# Reading a Nanobody's Grip on a Thioredoxin-like Protein

## The surface under the binder

The target is a thioredoxin-like fold domain-containing protein from Actinomycetes. The nanobody covers a patch where a helix, the neighboring strands and several loops meet. The patch is mixed: small greasy side chains lie beside acidic and basic ones, and some backbone is open to hydrogen bonding. All structures and binding outcomes here were computed from models, and none has been tested at the bench.

Target sequence: MRITVLAVPGCPHAPVVAERLSQALGDRDAEVERIEVEDLEQATRLGMTGSPTVLMDGVDPFAVPGAPASLSCRLYRGPDGRIDGAPSLAELRRVLGDRVPWTTAPLG

Starting nanobody sequence: QVQLQESGGGLVQPGGSLRLSCAASGTAFRISGFGWYRQAPGKERELVASITSSGRTKYAESVEGRFTISRDNVKNTLYLQMNSLKPEDTAMYYCRDDFYQSWGQGTQVTVSS

This is the structural model for those sequences.
């Protein structure tokens, strides 16, 4: 699986995503990368609907229907309806649990 | 909060080798991508090599075949093995964490007879 974090330069929530992804993945292997998105044309082409946007194999598991490409801060609604600048740890665990193989290929 | 510390620079003859290290703390190292950059006097800082969290690498054309980037996810340390060094490799070398966009303070590499 490839996980892509799209974020504007200096996005304060990209590190939060990194920390939560590290916890949600545990010792599982996934390719994780950050792509800096500097303008709206890039955001449109890459599918960033606010910073940060998380893609899993090119698909945004938190997509909001009709959300436009945007360089602005993205708002995530977590458990209990709270607003956050990054997906919650619980939501990341849920979407990753079905996508990343656990034990069949331990890291050498 | 993230701290990156380069080491391993020095003076070396043309054709020699050096290994740079970048010790990282306060980071989600295993899932972060990293890069080595260099800046010679009067020039802009340029990417030398990068490595993803899964270990996929890219190199500047000027160093490909001579330099090797690697990472140790147990020691949270990034490396740059530099072989067949040339005078034009003389620069201050920096490591950078892609997620935290943090830089180290740099280590000087000087290739001179």
């Amino acid at each position: 699986m490839r996980i892509t974090v799209l974020a504007v330069p200096g996005c304060p929530h990209a590190p939060v995503v990194a920390e939560r992804l590290s916890q949600a993945l545990g010792d599982r292997d996934a390719e994780v990368e950050r792509i800096e998105v500097e303008d709206l044309e890039q955001a449109t082409r890459l599918g960033m609907t606010g910073s940060p946007t998380v893609l899993m194999d090119g698909v945004d598991p938190f997509a909001v229907p009709g959300a436009p490409a945007s360089l602005s801060c993205r708002l995530y609604r977590g458990p209990d309806g709270r607003i956050d600048g990054a997906p919650s740890l619980a939501e990341l665990r849920r979407v990753l649990g079905d996508r990343v193989p656990w034990t069949t290929a331990p890291l050498g | 909060q993230v701290q990156l510390q380069e080491s391993g620079g020095g003076l070396v003859q043309p054709g020699g080798s050096l290994r740079l290290s970048c010790a990282a703390s306060g980071t989600a190292f295993r899932i972060s991508g990293f890069g080595w950059y260099r800046q010679a006097p009067g020039k802009e800082r340029e990417l030398v090599a990068s490595i993803t969290s899964s270990g996929r690498t890219k190199y500047a054309e000027s160093v490909e075949g001579r330099f090797t980037i690697s990472r140790d996810n147990v020691k949270n340390t990034l490396y740059l093995q530099m072989n067949s060094l040339k005078p034009e490799d003389t620069a201050m070398y920096y490591c950078r964490d892609d997620f935290y966009q943090s830089w180290g303070q740099g280590t000087q590499v000087t290739v001179s007879s």

Residues are numbered sequentially along each chain, so the nanobody numbers follow no antibody scheme.

On the target, the helix offers Ala14, Pro15, Ala18, Glu19, Ser22 and Leu25. The strands offer Arg2, Val5, Val32 and Arg34, along with the acids Glu31, Glu33 and Glu36. Loops supply Pro9, Gly10, Gly26 and Arg28, among others.

Three binder loops met this surface at the start. In CDR1, Ile31 sat against the helix and Val32, and Arg30 bonded to the Gly26–Arg28 loop. In CDR2, Ser53, Ser54 and Arg56 lined the Glu31–Val32 strand. In CDR3, Phe99 filled the greasy middle, flanked by Tyr100 at Pro15 and Gln101 near Arg34 and Glu36.

## The Glu31 strand and the helix groove

Round 1 made the edit Ser54→Leu in CDR2, where the serine lay against target Glu31. Per the model, the edit probably did not alter affinity for the target appreciably, so Ser54 stayed. Leu54 reached Asp29 and Ala30 as well as Glu31, and nearby Thr52 gained a hydrogen bond to Glu31. The extra greasy contact probably counted for little beside charged residues.

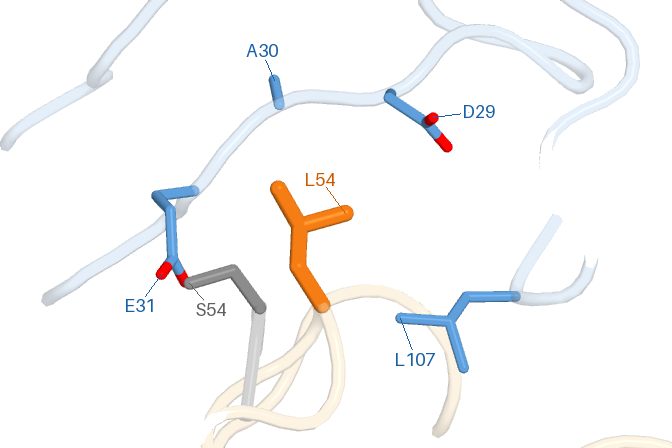
Ser54→Leu near target Asp29, Ala30 and Glu31, with the old side chain in gray, the new one in orange and the target's residues in blue. These views use one predicted model apiece and draw its polar contacts as dashes; the text goes by what most predictions agree on, which may be fewer bonds.

Round 2 made the edit Ile31→Val in CDR1, where the isoleucine touched target Ala18, Ser22 and Val32. If the edit went ahead, the working design was expected to be outperformed as a binder, so Val31 was carried forward. Val31 touched the same three residues. The contacts do not explain the gain, though a slightly smaller side chain may fit better here.

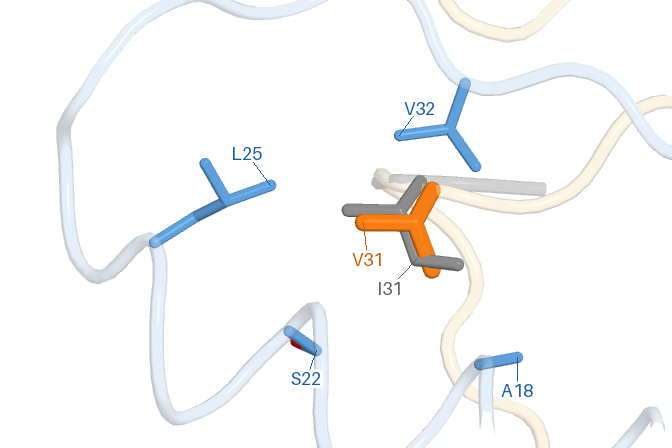
Ile31→Val beside target Ala18, Ser22, Leu25 and Val32.

## CDR1 and CDR3 across the helix

Round 3 combined Val31→Tyr, Arg56→Tyr and Phe99→Val. Val31 held its place on the helix, and Arg56 paired with Glu31 while sitting close to the like-charged Arg2. Phe99 touched Val5, Ala14, Ala18, Val32 and Arg34, and its backbone bonded to Arg34. The three edits together were predicted to leave the binder's hold on the target far looser, and none was kept. The model gave no reliable placement for the new side chains, and the blame cannot be divided among them.

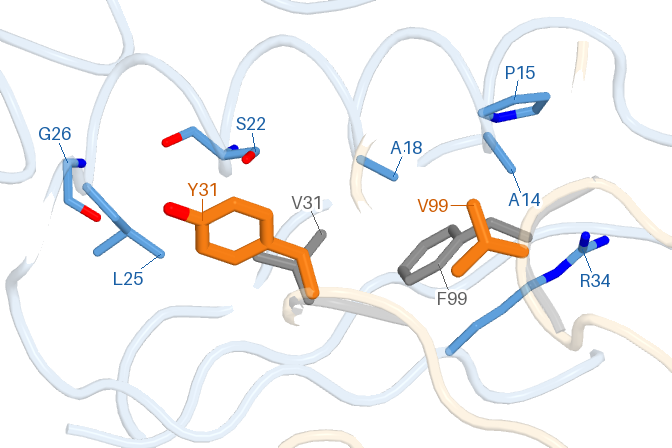
Phe99→Val and Val31→Tyr, laid onto the earlier design's pose, near target Ala14, Ala18, Ser22 and Arg34.

Round 4 made the edit Val31→Lys at the same spot against Ala18, Ser22 and Val32. With Lys31, the binder was modeled as holding the target much less firmly, and Val31 stayed. No dependable contacts could be read for the lysine. A long, charged side chain is probably a poor match for this largely greasy site.

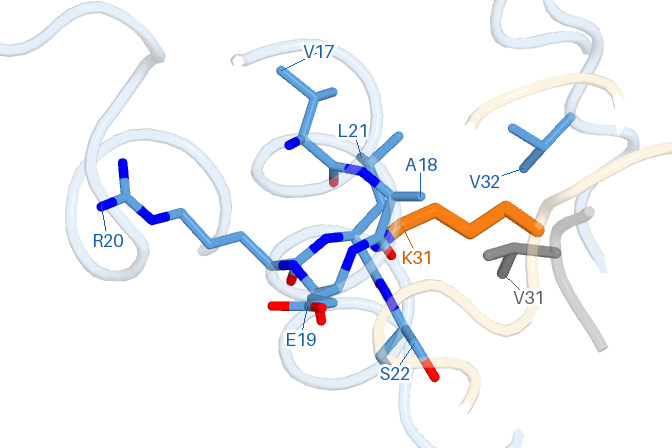
Val31→Lys, laid onto the earlier design's pose, around target Ala18, Ser22 and Val32.

Round 5 combined Arg30→Gln, Ser53→Pro and Phe99→Ser. The Arg30 side chain bonded to the backbone of Gly26, Asp27 and Arg28, the Ser53 side chain bonded to the backbone of Val32, and Phe99 filled the greasy middle. Per the model, this trio probably lowered affinity for the target by a wide margin, so all three were dropped. Again no placement could be trusted. Serine is small and polar where phenylalanine was large and greasy, which may have contributed, but the round cannot single out one edit.

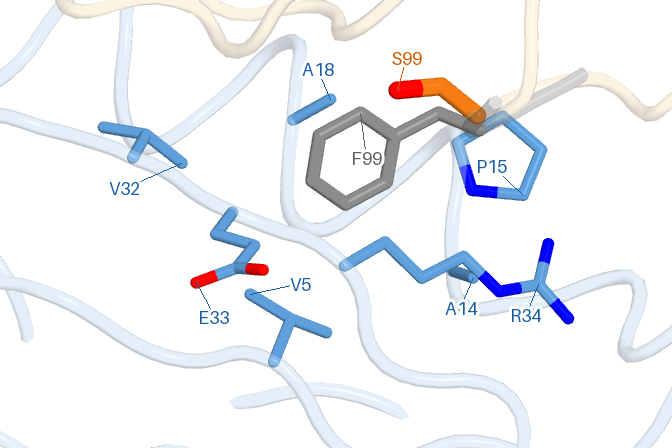
Phe99→Ser, laid onto the earlier design's pose, near target Val5, Ala14, Ala18, Val32 and Arg34.

Round 6 made the edit Val31→Phe, again facing Ala18, Ser22 and Val32. If it went ahead, the working design was expected to remain the better binder by far, and Val31 stayed. The phenylalanine had no settled position in the model. Greasiness alone does not seem to be enough here; the ring is probably too large.

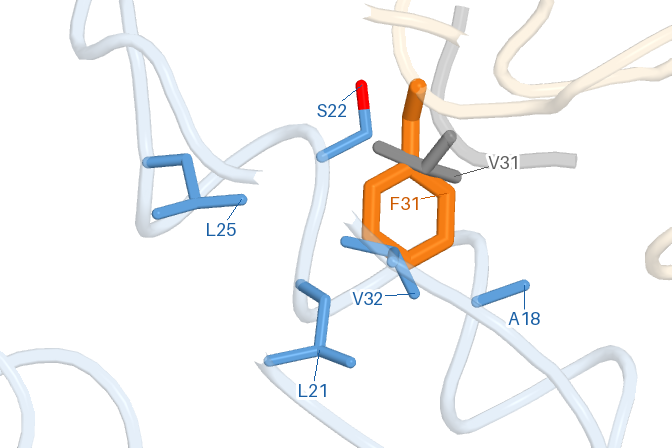
Val31→Phe beside target Ala18, Leu21, Ser22, Leu25 and Val32.

## The helix face from Pro15 to Ser22

Round 7 made the edit Tyr100→Phe in CDR3, where the tyrosine rested on Pro15 and hydrogen-bonded to Glu19. The edit was predicted to leave the binder's hold on the target about as it was, and Tyr100 stayed. Phe100 kept Pro15, added Ala18 and lost the bond to Glu19. Val31 gained contact with Leu21, while Gln101 no longer lay against Arg34. Greasy contact may have roughly paid for the missing hydroxyl.

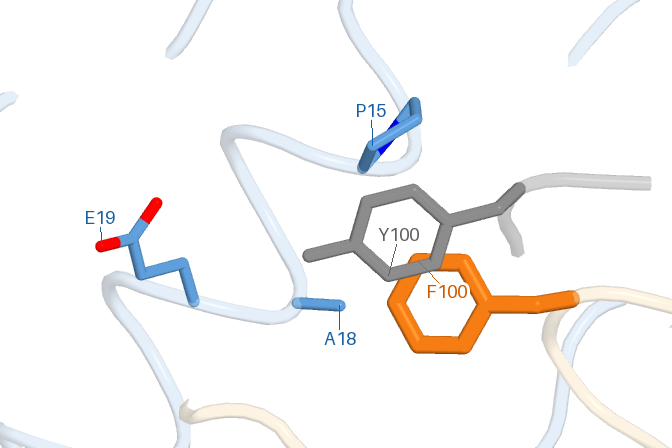
Tyr100→Phe near target Pro15, Ala18 and Glu19.

Round 8 made the edit Thr27→Asn in CDR1, where the threonine had no steady contact with the target. With Asn27, the binder was predicted to hold the target more firmly, and the edit was carried forward. The backbone of Asn27, rather than its side chain, now hydrogen-bonded to Ser22. That additional polar contact is a plausible source of the gain.

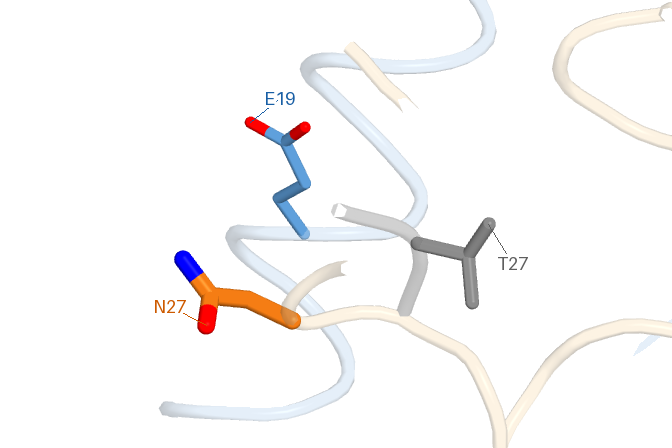
Thr27→Asn near target Glu19, with the old binder laid onto the new pose.

## The Val32 backbone and the greasy middle

Round 9 made the edit Ser53→Arg in CDR2, where the serine side chain bonded to the backbone of Val32. Per the model, the edit probably lowered affinity for the target, and Ser53 stayed. The whole pose shifted. Arg53 touched Leu25 and bonded to the backbone of Gly26 and Arg28, and CDR3 picked up contacts with Glu33 and Arg34. In exchange, Asn27 lost its bond to Ser22, and Ala28 came away from Ala18 and Glu19. The bulkier side chain probably forced the loops to resettle.

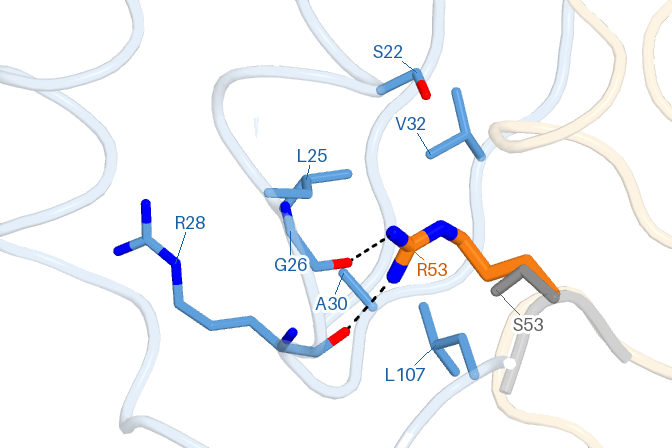
Ser53→Arg near target Leu25, Gly26, Arg28 and Val32, with the old binder laid onto the new pose.

Round 10 made the edit Phe99→Trp in CDR3, at the site lined by Val5, Ala14, Ala18, Val32 and Arg34. If it went ahead, the working design was expected to remain the better binder, so Phe99 stayed. Trp99 kept every one of those contacts and added Glu33. Elsewhere, Arg56 lost its salt bridge with Glu31, and Gln101 lost its bond to the backbone of Gly10 and its contact with Arg34. The larger ring may have cost more around it than it gained.

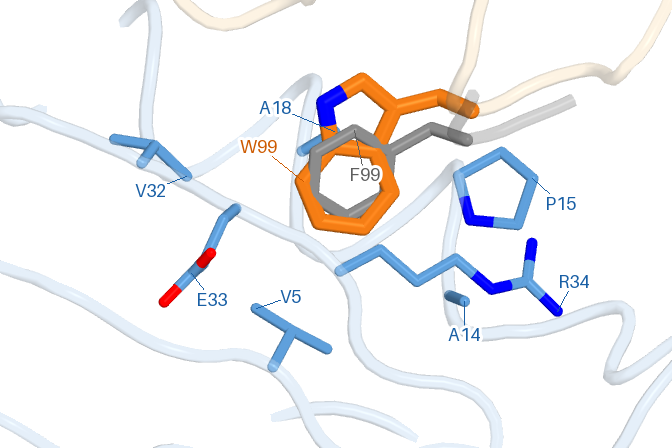
Phe99→Trp among target Val5, Ala14, Ala18, Val32, Glu33 and Arg34.

Round 11 made the edit Phe99→Tyr at that same site. It was predicted to leave the binder's hold on the target much looser, and Phe99 stayed. Tyr99 touched Pro15 but lost Val32, though its backbone bond to Arg34 survived. The backbone of Asp98 gained a bond to Arg34, while Gln101 lost its contact there. A polar hydroxyl probably sits badly among mostly greasy neighbors.

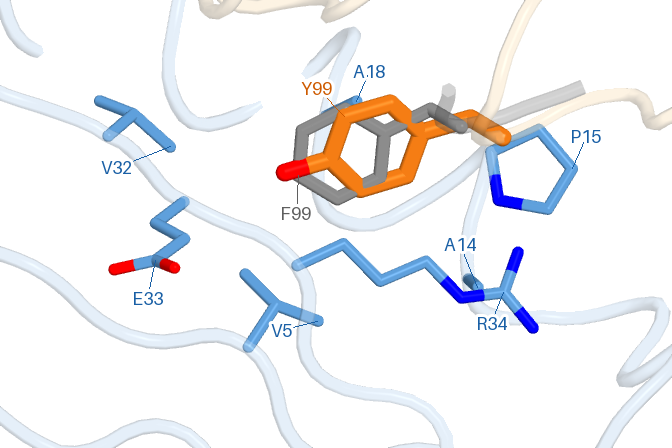
Phe99→Tyr among target Val5, Ala14, Pro15, Ala18, Val32 and Arg34.

## From Glu31 to the helix, through CDR2 and CDR3

Round 12 made the edit Arg56→Asn in CDR2, where the arginine paired with Glu31 but sat near Arg2. With Asn56, the binder was predicted to hold the target about as firmly, and Arg56 stayed. The asparagine made only slight contact with Glu31. Losing the attraction to Glu31 may have been offset by relief from the repulsion with Arg2.

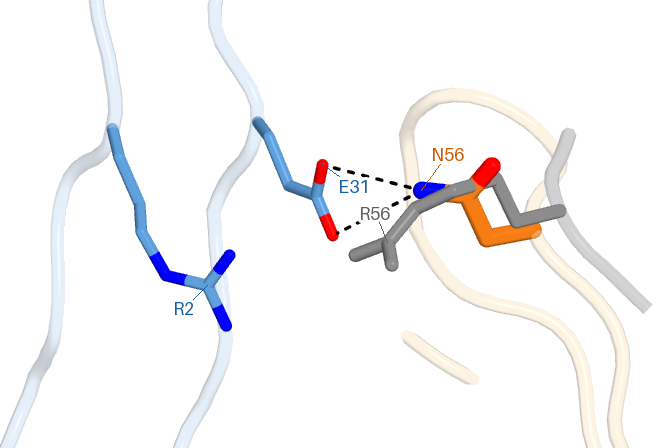
Arg56→Asn between target Arg2 and Glu31.

Round 13 made the edit Ser53→Ile, replacing the side chain that bonded to the backbone of Val32. Per the model, the edit probably lowered affinity for the target severely, and Ser53 stayed. The isoleucine could not be placed with confidence. It has no polar group to replace the serine's hydrogen bond, which is a likely part of the problem.

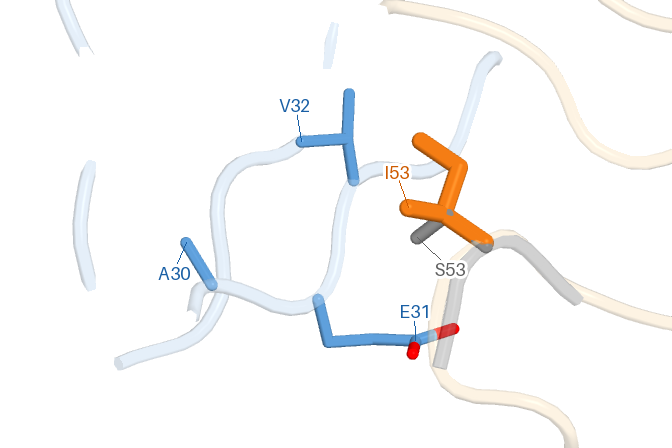
Ser53→Ile, laid onto the earlier design's pose, near target Ala30, Glu31 and Val32.

Round 14 made the edit Phe99→Ile in the greasy middle of the interface. If it went ahead, the working design was expected to remain the better binder, and Phe99 stayed. Ile99 kept its backbone bond to Arg34, but its side chain touched only Ala18. Gln101 also lost its bond to the backbone of Gly10. The smaller, non-aromatic side chain probably fills the site less well.

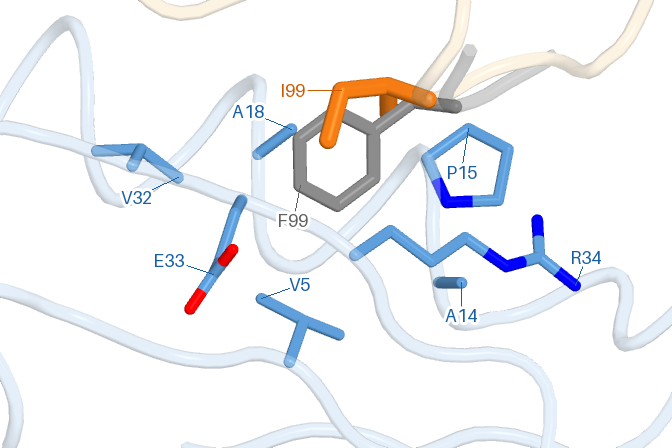
Phe99→Ile among target Val5, Ala14, Ala18, Val32 and Arg34.

## CDR1 and CDR3 against Ala18 and Glu19

Round 15 combined Ala28→Leu, Asp98→Tyr and Tyr100→Phe. Ala28 lay on Ala18 and Glu19, Asp98 made only marginal contact with Arg34, and Tyr100 touched Pro15 and Glu19, with a hydrogen bond to the latter. Together the edits were predicted to leave the binder's hold on the target far looser, and none was kept. The model gave no firm placement for any of them. Tyr100→Phe had changed little by itself, so the trouble more likely lies with the other two edits or with the combination.

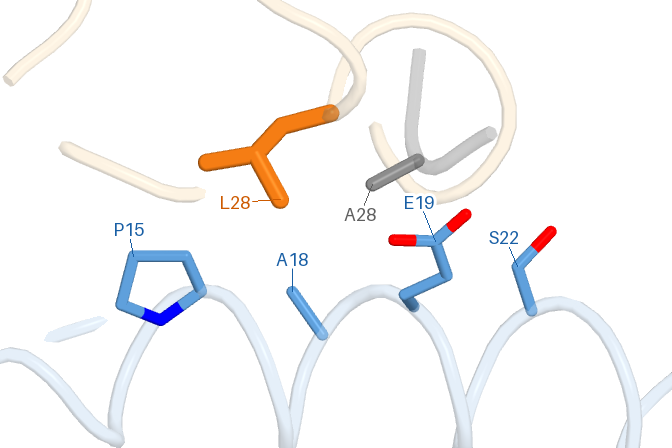
Ala28→Leu near target Pro15, Ala18, Glu19 and Ser22.

Round 16 made the edit Val31→Ile, restoring the starting residue in a binder that now carried Asn27. With Ile31, the binder was predicted to hold the target less firmly, and Val31 stayed. Ile31 touched the same Ala18, Ser22 and Val32, while Tyr100 lost its packing contact with Glu19. The result agrees with round 2, and the valine's smaller size may again be the reason.

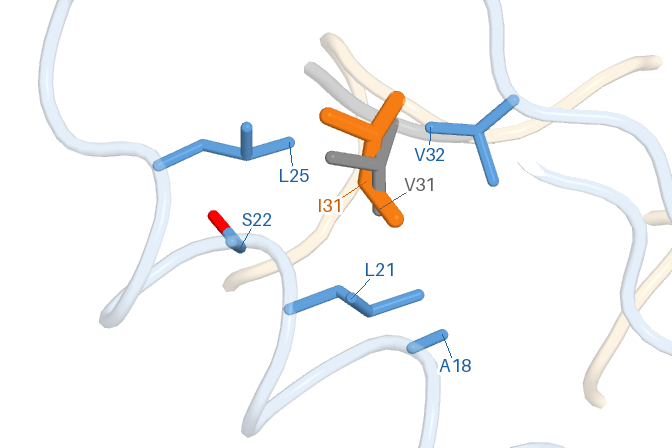
Val31→Ile beside target Ala18, Ser22, Leu25 and Val32.

## The Arg34 strand and the Val32 backbone

Round 17 made the edit Gln101→Glu in CDR3. The glutamine bonded to Arg34, Glu36 and the backbone of Gly10, and lay against Arg34. Per the model, the edit probably boosted affinity for the target, and Glu101 was carried forward. It formed a salt bridge with Arg34, kept the Gly10 bond and touched Pro9, though it sat near the like-charged Glu36 and Phe99 lost its backbone bond to Arg34. Attraction to Arg34 probably outweighed those costs.

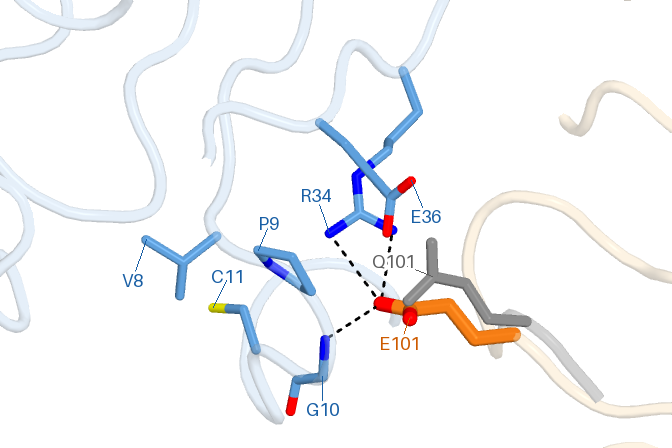
Gln101→Glu near target Pro9, Gly10, Arg34 and Glu36.

Round 18 made the edit Ser53→Pro, this time alone, at the bond to the backbone of Val32. If it went ahead, the working design was expected to remain the better binder, and Ser53 stayed. Pro53 made only faint contact with Val32. Arg30 lost its bond to the backbone of Asp27 and its packing there, and Ser54 lost a hydrogen bond to Glu31. Proline's side chain cannot replace the serine's hydrogen bond, which probably hurt.

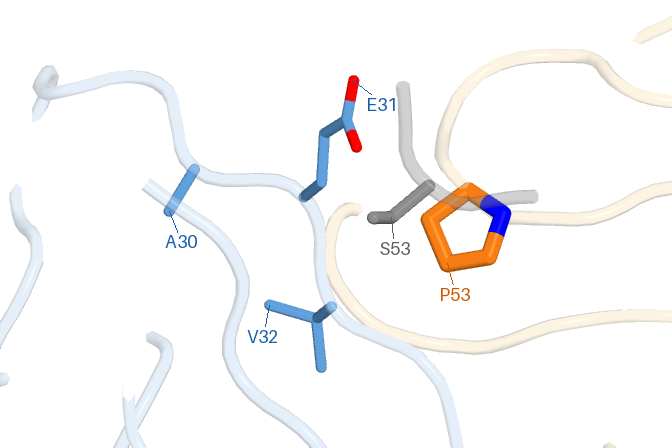
Ser53→Pro near target Ala30, Glu31 and Val32.

## The Gly26 loop and the Arg2–Glu33 strands

Round 19 combined Arg30→Lys, Ser54→Trp and Lys58→Asn. Arg30 bonded to the backbone of Gly26, Asp27 and Arg28, packed against Asp27 and formed a salt bridge with Asp29. Ser54 bonded to and lay against Glu31, and Lys58 had no steady contact. The trio was predicted to leave the binder's hold on the target tighter, and all three edits were carried forward. Lys30 kept only the Gly26 bond and added contact with Ser22. Trp54 spread over Arg2, Glu31 and Glu33, Asn58 still touched nothing steadily, and Glu101 now also lay against Arg34. Arg56 lost its salt bridge with Glu31 and its closeness to Arg2. The broad tryptophan may have helped, but no round tested these edits apart.

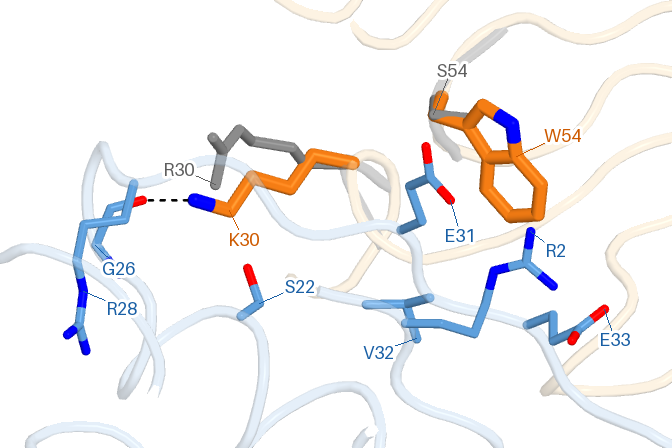
Arg30→Lys and Ser54→Trp near target Arg2, Ser22, Gly26, Glu31 and Glu33.

## The finished design

The design standing after round 19 was the best of the series, predicted to bind far better than the start. It carries Thr27→Asn, Arg30→Lys, Ile31→Val, Ser54→Trp, Lys58→Asn and Gln101→Glu.

Final nanobody sequence: QVQLQESGGGLVQPGGSLRLSCAASGNAFKVSGFGWYRQAPGKERELVASITSWGRTNYAESVEGRFTISRDNVKNTLYLQMNSLKPEDTAMYYCRDDFYESWGQGTQVTVSS

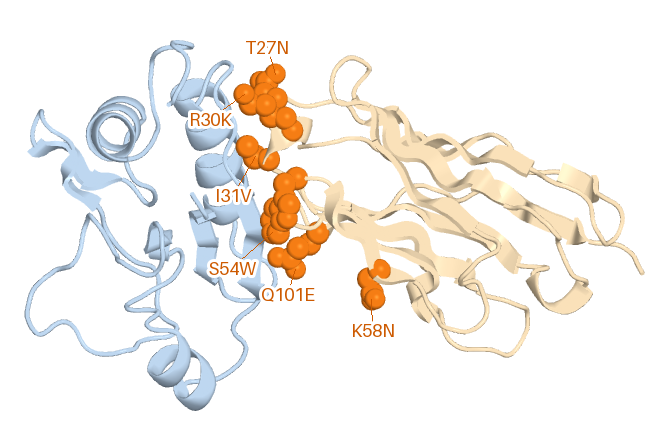
The whole final complex, with the target in pale blue, the binder in pale orange and the side chains that differ from the start shown as orange spheres.

## What this target wants from a binder

The predictions favor a phenylalanine at binder position 99, set among Val5, Ala14, Ala18 and Val32. Tryptophan, tyrosine and isoleucine each fared worse there alone; valine and serine appeared only in losing combinations. Position 31 favors a compact, greasy valine against Ala18, Ser22 and Val32. Isoleucine was somewhat worse, while lysine and phenylalanine were much worse.

Position 53 favors a small side chain that can hydrogen-bond to the backbone of Val32, as serine does. Arginine, proline and isoleucine all lost ground. Position 101 favors an acid that can pair with Arg34, even with Glu36 nearby. Asparagine at position 27 also helped, apparently through its backbone.

Other positions were more forgiving. Position 100 worked about equally well with tyrosine or phenylalanine, and position 56 with arginine or asparagine. Leucine at position 54 changed little, while tryptophan there arrived in a successful trio, so its own value, like that of Lys30 and Asn58, remains open. The changes at Ala28 and Asp98 are similarly unresolved, having been tried only in a losing combination.

For a new binder, the predictions favor filling the greasy middle with one well-fitted aromatic ring, keeping the side chain beside it on the helix small, and matching charge at Arg34. They advise against bulk or charge at position 31, and against giving up the hydrogen bond to Val32.